# Reshaping an antibody against a Rothia carrier domain

Our target was a carrier domain-containing protein from Rothia, possibly just one domain of it.

Target sequence: MSAFETLRPIMEKYIVEPDSLQIAFDEPTTDLFSLGMDSMGAFALLDDLAAEGAVVEFTELVENPTVEFIASRLG

The site was a mostly helical surface, with hydrophobic side chains lying among polar and acidic ones. Facing it was an antibody Fv.

Starting design: VH: QVQLQQSGPELVRPGASVKISCKASGYTFTDHFMNWVKQRPGQGLEWIGWIYAGSGSTKYNEKFKGKATLTVDKSSSTAFMQLSSLTSEDSAVYFCATETYEGFGYWGQGTTVTVSS VL: DIVMTQAAFSNPVTLGTSASISCRSSKSLPEYRGLSFLYWYLQRPGQSPQLLIYRTSDRFSGVPDRFSGSGSGTDFALRISRVEAEDVGVYYCGQESEAPYTFGTGTKLELK

The prefixes H: and L: mark its heavy and light chains, each numbered sequentially, and unprefixed residues belong to the target. All structures and binding changes came from a prediction model's assessment, not from measurement. Each mutant was compared with the parent sequence, the best design up to that point.

## H:Tyr52His and L:Phe37Tyr

We began with two rings: H:Tyr52 rested on Val62, and L:Phe37 on Met40 and Ala44. The mutant ranked lower, and the model could not place it reliably. Both changes brought more polarity to hydrophobic contacts, so either might have been responsible.

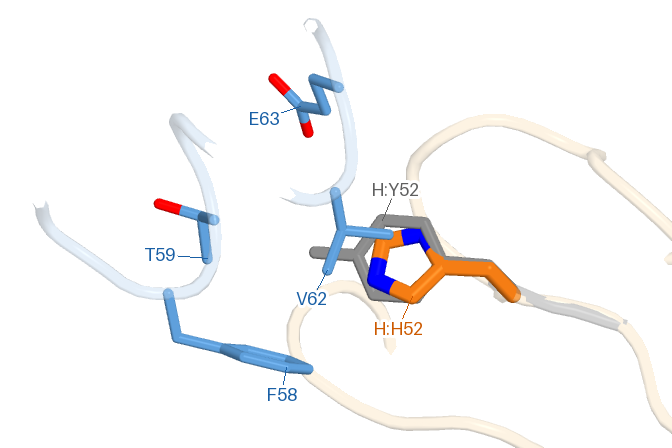
H:Tyr52His near Phe58, Thr59, Val62 and Glu63, with the old side chain gray, the new one orange and target residues blue. Dashes in these pictures mark polar contacts in a single prediction; only those that persist from model to model count as bonds in the text.

## H:Gly54Leu

H:Gly54, in CDR-H2, only grazed Glu63. With leucine there, predicted binding was weaker and the pose uncertain. Perhaps the loop needed glycine's flexibility, or lacked room for a side chain.

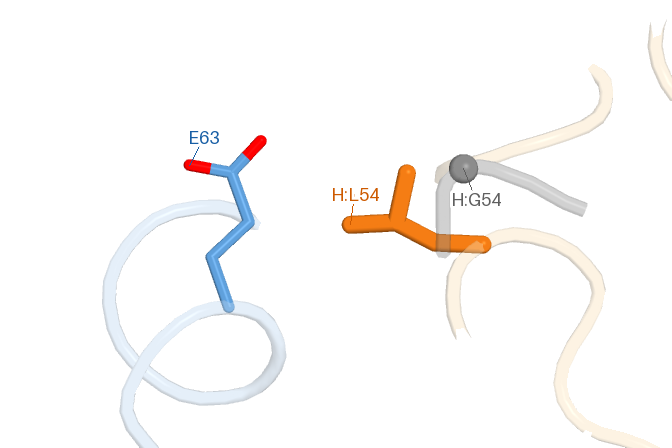
H:Gly54Leu beside Glu63.

## H:Asp31Leu and H:Tyr52Phe

H:Asp31 lay against Thr59, and H:Tyr52 against Val62. The modelled interface improved, and this mutant became the parent sequence.

The pose shifted. H:Leu31 met Val62 and Glu63, H:Phe52 covered Phe33 and Val62, and H:Ser55 and H:Ser57 formed hydrogen bonds to the target's Asp31. Shedding a charge and a hydroxyl probably suited this hydrophobic patch, although the contributions could not be separated.

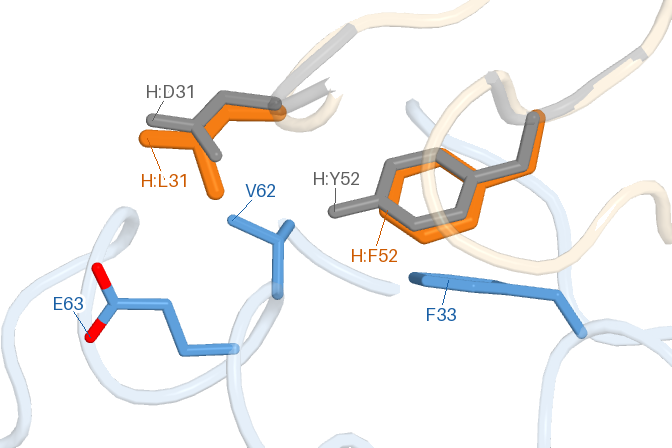
H:Asp31Leu and H:Tyr52Phe with the target's Phe33, Val62 and Glu63.

## H:Leu31Asn and H:Phe52Tyr

The same pair changed again, H:Leu31 from its place on Val62 and Glu63, and H:Phe52 from Phe33 and Val62. Predicted affinity decreased. The pose moved, H:Asn31 settled on Thr59, H:Tyr52 held only Val62, and both serine hydrogen bonds disappeared. This resembled the starting arrangement, suggesting that the nonpolar pair supported the newer pose.

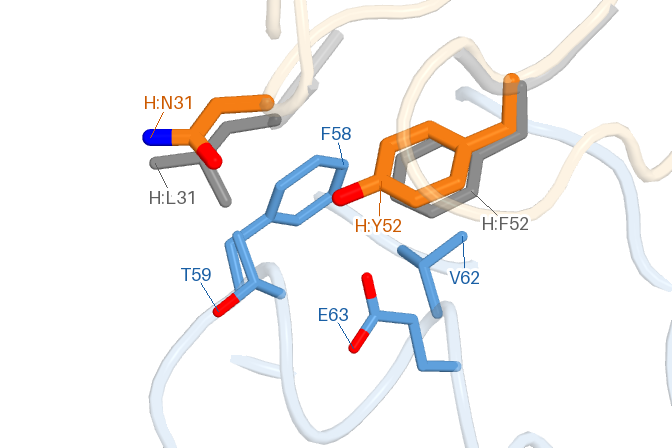
H:Leu31Asn and H:Phe52Tyr near Phe58, Thr59, Val62 and Glu63.

## H:Ser55Lys and L:Phe37Ile

H:Ser55 was hydrogen-bonded to the target's Asp31, while L:Phe37 touched Met40. This mutant ranked higher, and both changes were kept.

H:Lys55 lay along Asp31 and Pro65, L:Ile37 retained Met40, and L:Tyr32 gained Met40 and Phe43, though L:Arg33 lost its packing on Asp47. Lysine may have suited the acidic surroundings, or the smaller isoleucine may have let its neighbour approach.

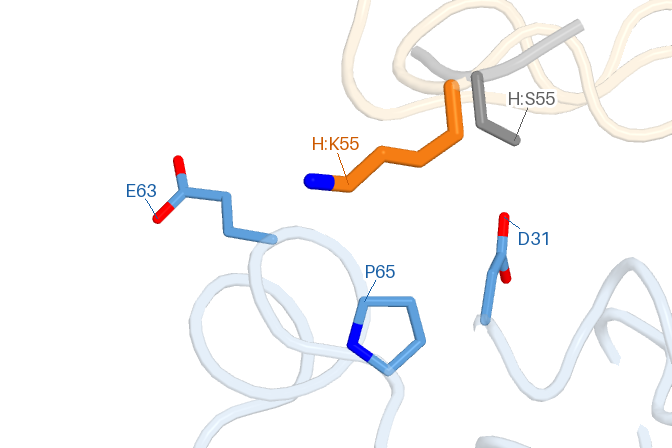
H:Ser55Lys with the target's Asp31, Glu63 and Pro65.

## H:Leu31Trp and L:Tyr32Arg

H:Leu31 now touched Glu63, and L:Tyr32 spread over Met40, Phe43 and Ala44. Predicted binding was much weaker, with no dependable pose. A charged arginine was plausibly a poor match for that nonpolar patch, and tryptophan may have been too bulky.

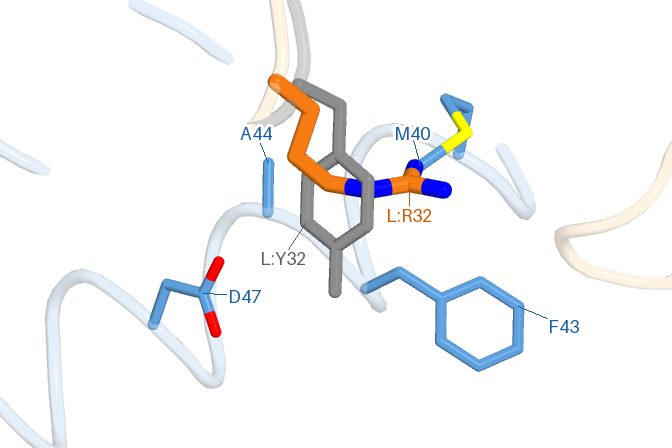
L:Tyr32Arg near Met40, Phe43, Ala44 and Asp47.

## H:Phe33Leu, L:Arg33Tyr and L:Tyr101Asn

H:Phe33 sat against the target's Phe33 and Ser39, L:Arg33 formed a salt bridge with Asp47, and L:Tyr101 hydrogen-bonded to Asp38. The modelled interface deteriorated sharply, leaving no trustworthy placement. With three different interactions disturbed together, no single change could be blamed.

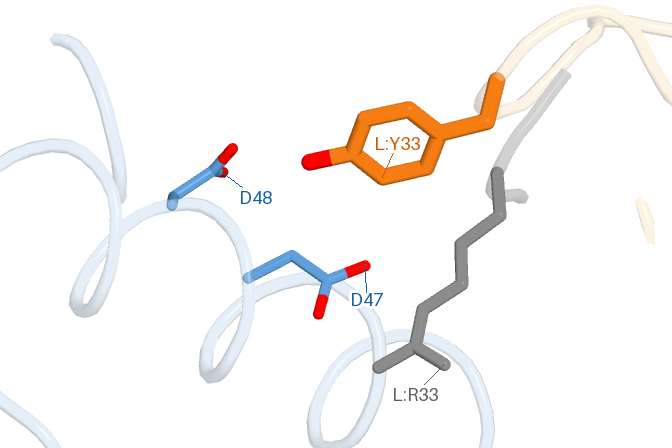
L:Arg33Tyr near Asp47 and Asp48.

## H:Phe33Trp

Next H:Phe33, still on the target's Phe33 and Ser39, changed alone. Predicted affinity increased, and tryptophan was carried forward.

The larger ring kept those partners and reached Asp38, Phe58 and Val62. Elsewhere, H:Trp50 met Met37, and H:Lys55 hydrogen-bonded to the backbone of Glu63. The indole apparently filled space that phenylalanine had left open.

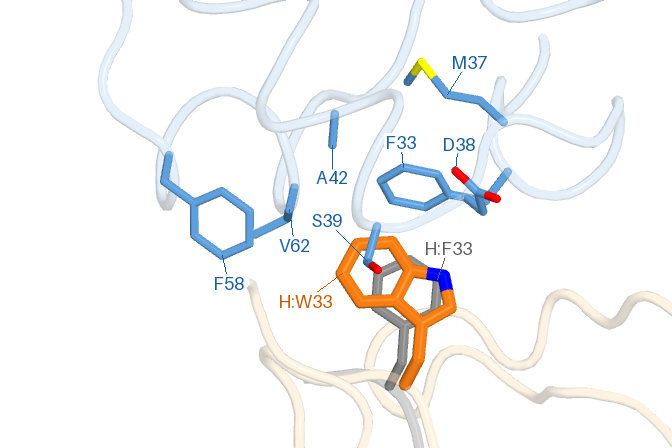
H:Phe33Trp among the target's Phe33, Asp38, Ser39, Phe58 and Val62.

## L:Glu96Ala

L:Glu96, in CDR-L3, merely brushed Asp38 and Met40. By the score, the alanine mutant was far inferior. It still skimmed Asp38, and H:Lys55 lost its backbone hydrogen bond. These contacts hardly explained so large a drop; the glutamate may have supported the antibody's own loops.

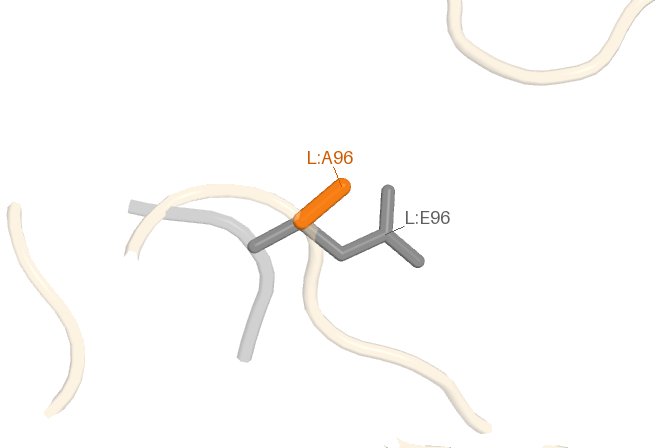
L:Glu96Ala, with no target residue close enough to be drawn.

## H:Leu31Phe and L:Arg33Pro

In this parent sequence, H:Leu31 lightly touched Phe58, Thr59 and Val62, and L:Arg33 paired with Asp47. The mutant ranked far lower.

H:Phe31 packed against Thr59, Val62 and Glu63, but L:Pro33 only grazed Ala44. H:Trp50 lost Phe33 and Met37, and L:Tyr32 lost Met40. The missing salt bridge and proline's backbone constraint may have outweighed any added packing.

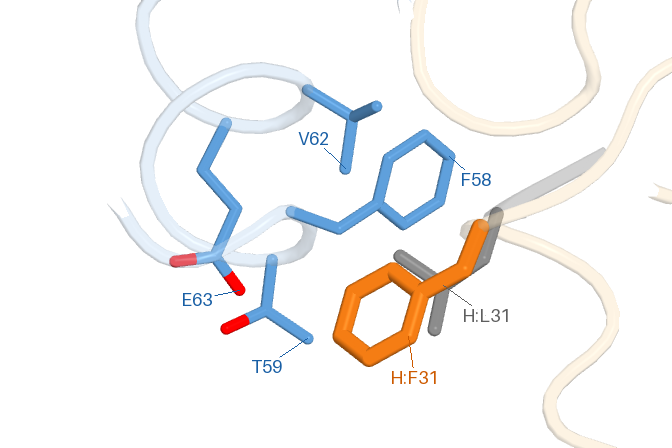
H:Leu31Phe near Phe58, Thr59, Val62 and Glu63.

## H:Trp33Gly and L:Arg33Gln

H:Trp33 spanned the surface from the target's Phe33 and Ser39 to Phe58 and Val62, while L:Arg33 held Asp47. Predicted affinity decreased steeply, and no reliable pose emerged. Glycine presumably left a cavity, and neutral glutamine could not form a salt bridge.

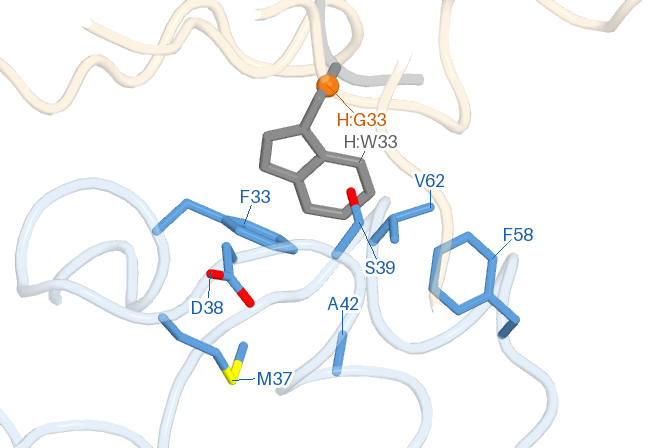
H:Trp33Gly with the target's Phe33, Ser39, Phe58 and Val62.

## H:Trp33Asn and H:Ser57Phe

H:Trp33 occupied that same central spot. H:Ser57 hydrogen-bonded to the target's Asp31 and touched Phe33 and Ser34. Here predicted binding was far weaker, and the placement was uncertain. Asparagine probably covered too little hydrophobic surface, while phenylalanine removed a hydroxyl and may have crowded its neighbours.

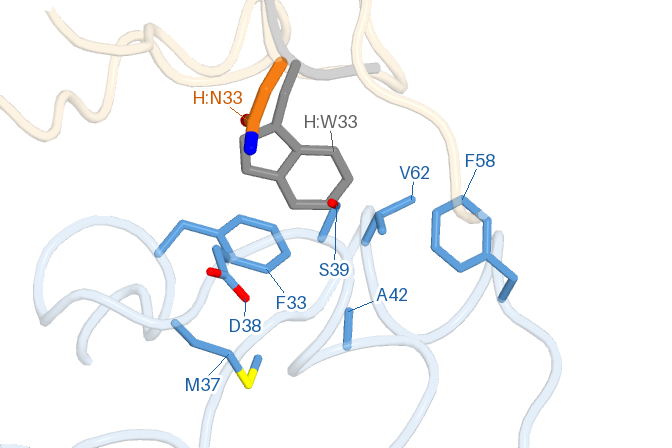
H:Trp33Asn with the target's Phe33, Ser39, Phe58 and Val62.

## H:Tyr101Glu

H:Tyr101, in CDR-H3, leaned on Phe43. The mutant ranked about level, so the parent sequence stayed. Glutamate also packed on Phe43, perhaps through its methylene groups, suggesting that this contact did not require a ring.

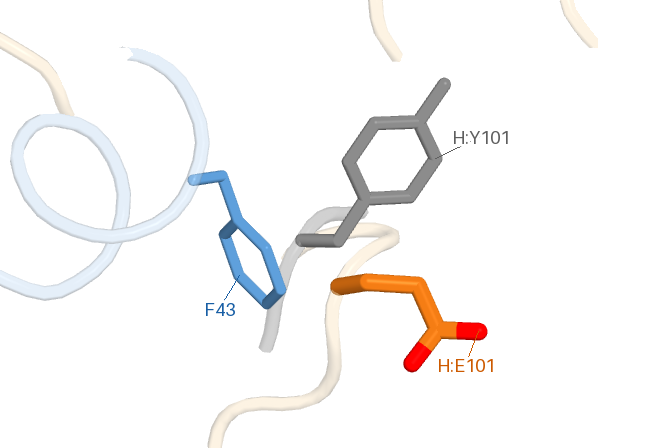
H:Tyr101Glu beside Phe43.

## H:Tyr101Ala and L:Tyr101Val

The two tyrosines had different partners: H:Tyr101 touched Phe43, and L:Tyr101 hydrogen-bonded to Asp38. The modelled interface deteriorated greatly, with no convincing pose. Alanine may have been too short to reach Phe43, and valine had no hydroxyl to offer Asp38.

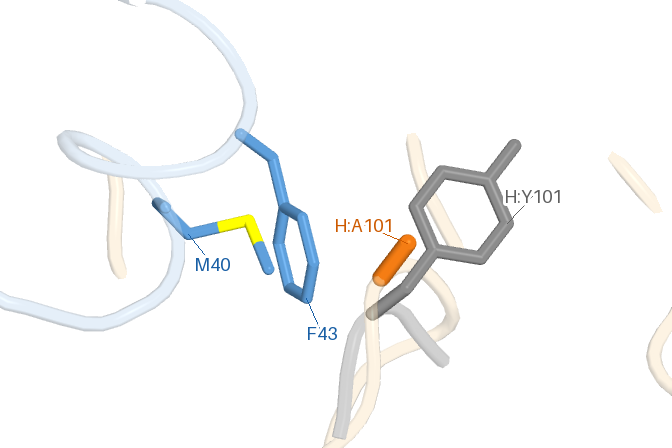
H:Tyr101Ala near Met40 and Phe43.

## H:His32Tyr, H:Tyr101Glu and L:Pro30Lys

Neither H:His32 nor L:Pro30 had a steady target contact, while H:Tyr101 rested on Phe43. The mutant was superior by the score, and all three changes entered the parent sequence.

H:Tyr32 reached Phe58, H:Glu101 kept Phe43, and L:Lys30 just skimmed Lys13. H:Trp33 gained Ala42 but lost Asp38. Since the glutamate alone had made little difference, the new aromatic contact was a plausible contributor.

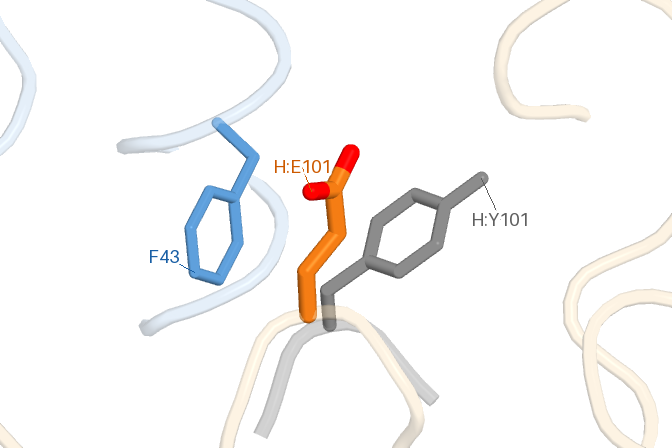
H:Tyr101Glu beside Phe43.

## H:Leu31Lys

H:Leu31 was now packed against Thr59 and Glu63. With lysine, predicted affinity decreased sharply. The new side chain made only glancing contact with Thr59 and Val62, and H:Ser57 lost Ser34. No salt bridge to Glu63 appeared, so compact nonpolar packing seemed to matter more here than opposite charge.

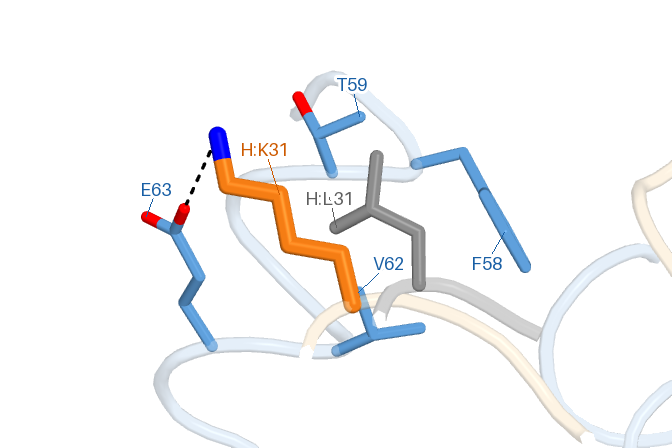
H:Leu31Lys near Phe58, Thr59, Val62 and Glu63.

## L:Arg33Leu

L:Arg33, the salt-bridge partner of Asp47, was replaced on its own. The mutant ranked lower. Leucine scarcely reached Asp47, and a new hydrogen bond from L:Tyr32 to that aspartate apparently did not make up for the lost charge pair.

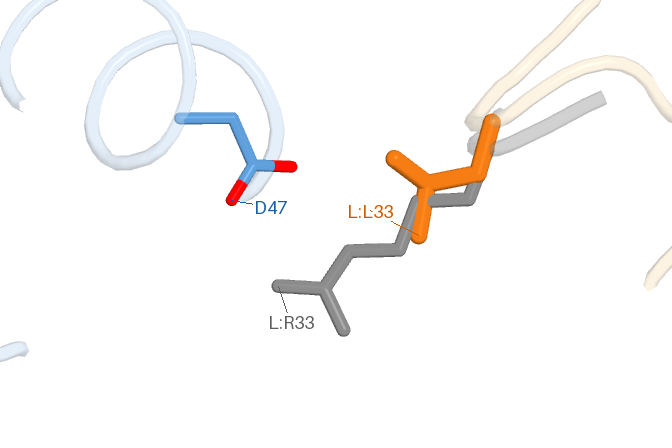
L:Arg33Leu beside Asp47.

## H:Tyr32His

H:Tyr32, which lay on Phe58, was returned to histidine. Predicted binding was weaker. The histidine found no steady partner, and H:Trp33 lost Ala42. This reversal isolated the tyrosine's benefit, probably a matter of its longer reach toward Phe58.

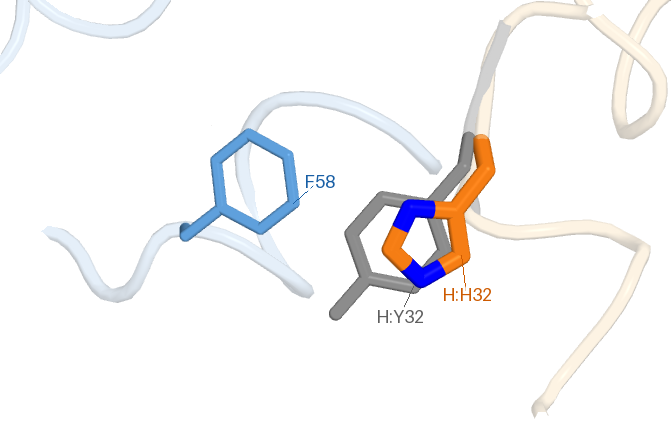
H:Tyr32His beside Phe58.

## The resulting design

The best design carried H:Asp31Leu, H:His32Tyr, H:Phe33Trp, H:Tyr52Phe, H:Ser55Lys, H:Tyr101Glu, L:Pro30Lys and L:Phe37Ile. It ranked far higher than the start, and its interface was predicted with confidence.

Final design: VH: QVQLQQSGPELVRPGASVKISCKASGYTFTLYWMNWVKQRPGQGLEWIGWIFAGKGSTKYNEKFKGKATLTVDKSSSTAFMQLSSLTSEDSAVYFCATETEEGFGYWGQGTTVTVSS VL: DIVMTQAAFSNPVTLGTSASISCRSSKSLKEYRGLSILYWYLQRPGQSPQLLIYRTSDRFSGVPDRFSGSGSGTDFALRISRVEAEDVGVYYCGQESEAPYTFGTGTKLELK

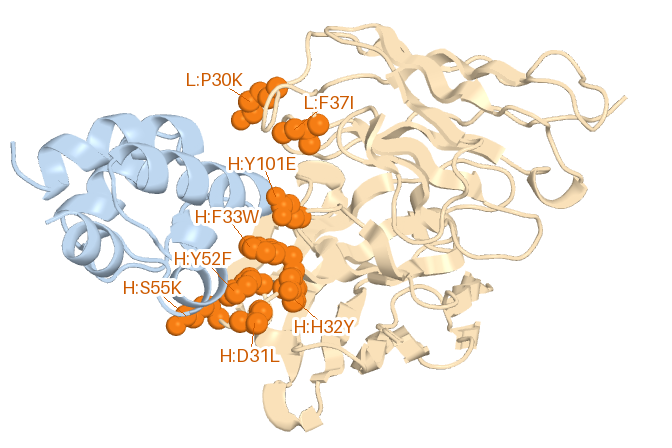
The final complex, with the target pale blue, the binder pale orange and side chains that differ from the start as orange spheres.

## What this target wants from a binder

The predictions favored aromatic coverage of the target's Phe33, Phe58 and Val62. H:Trp33 and H:Tyr32 had the most direct support, with H:Trp50, H:Phe52 and the aliphatic H:Leu31 packed around them. L:Tyr32 and L:Ile37 covered the neighbouring Met40 patch, while either tyrosine or glutamate at H:101 served for Phe43.

Around that core, the favored design paired L:Arg33 with Asp47, L:Tyr101 with Asp38, H:Glu99 with Ser39, H:Ser57 with Asp31, and H:Lys55 with the backbone of Glu63. Of these, only the arginine was tested alone.

The predictions argued against lysine at H:31, leucine at H:54, and losing the charge at L:33. Smaller residues at H:33 also fared poorly, though always alongside other changes. Finally, they favored keeping L:Glu96, a reminder that a residue with little target contact could still matter greatly in the model.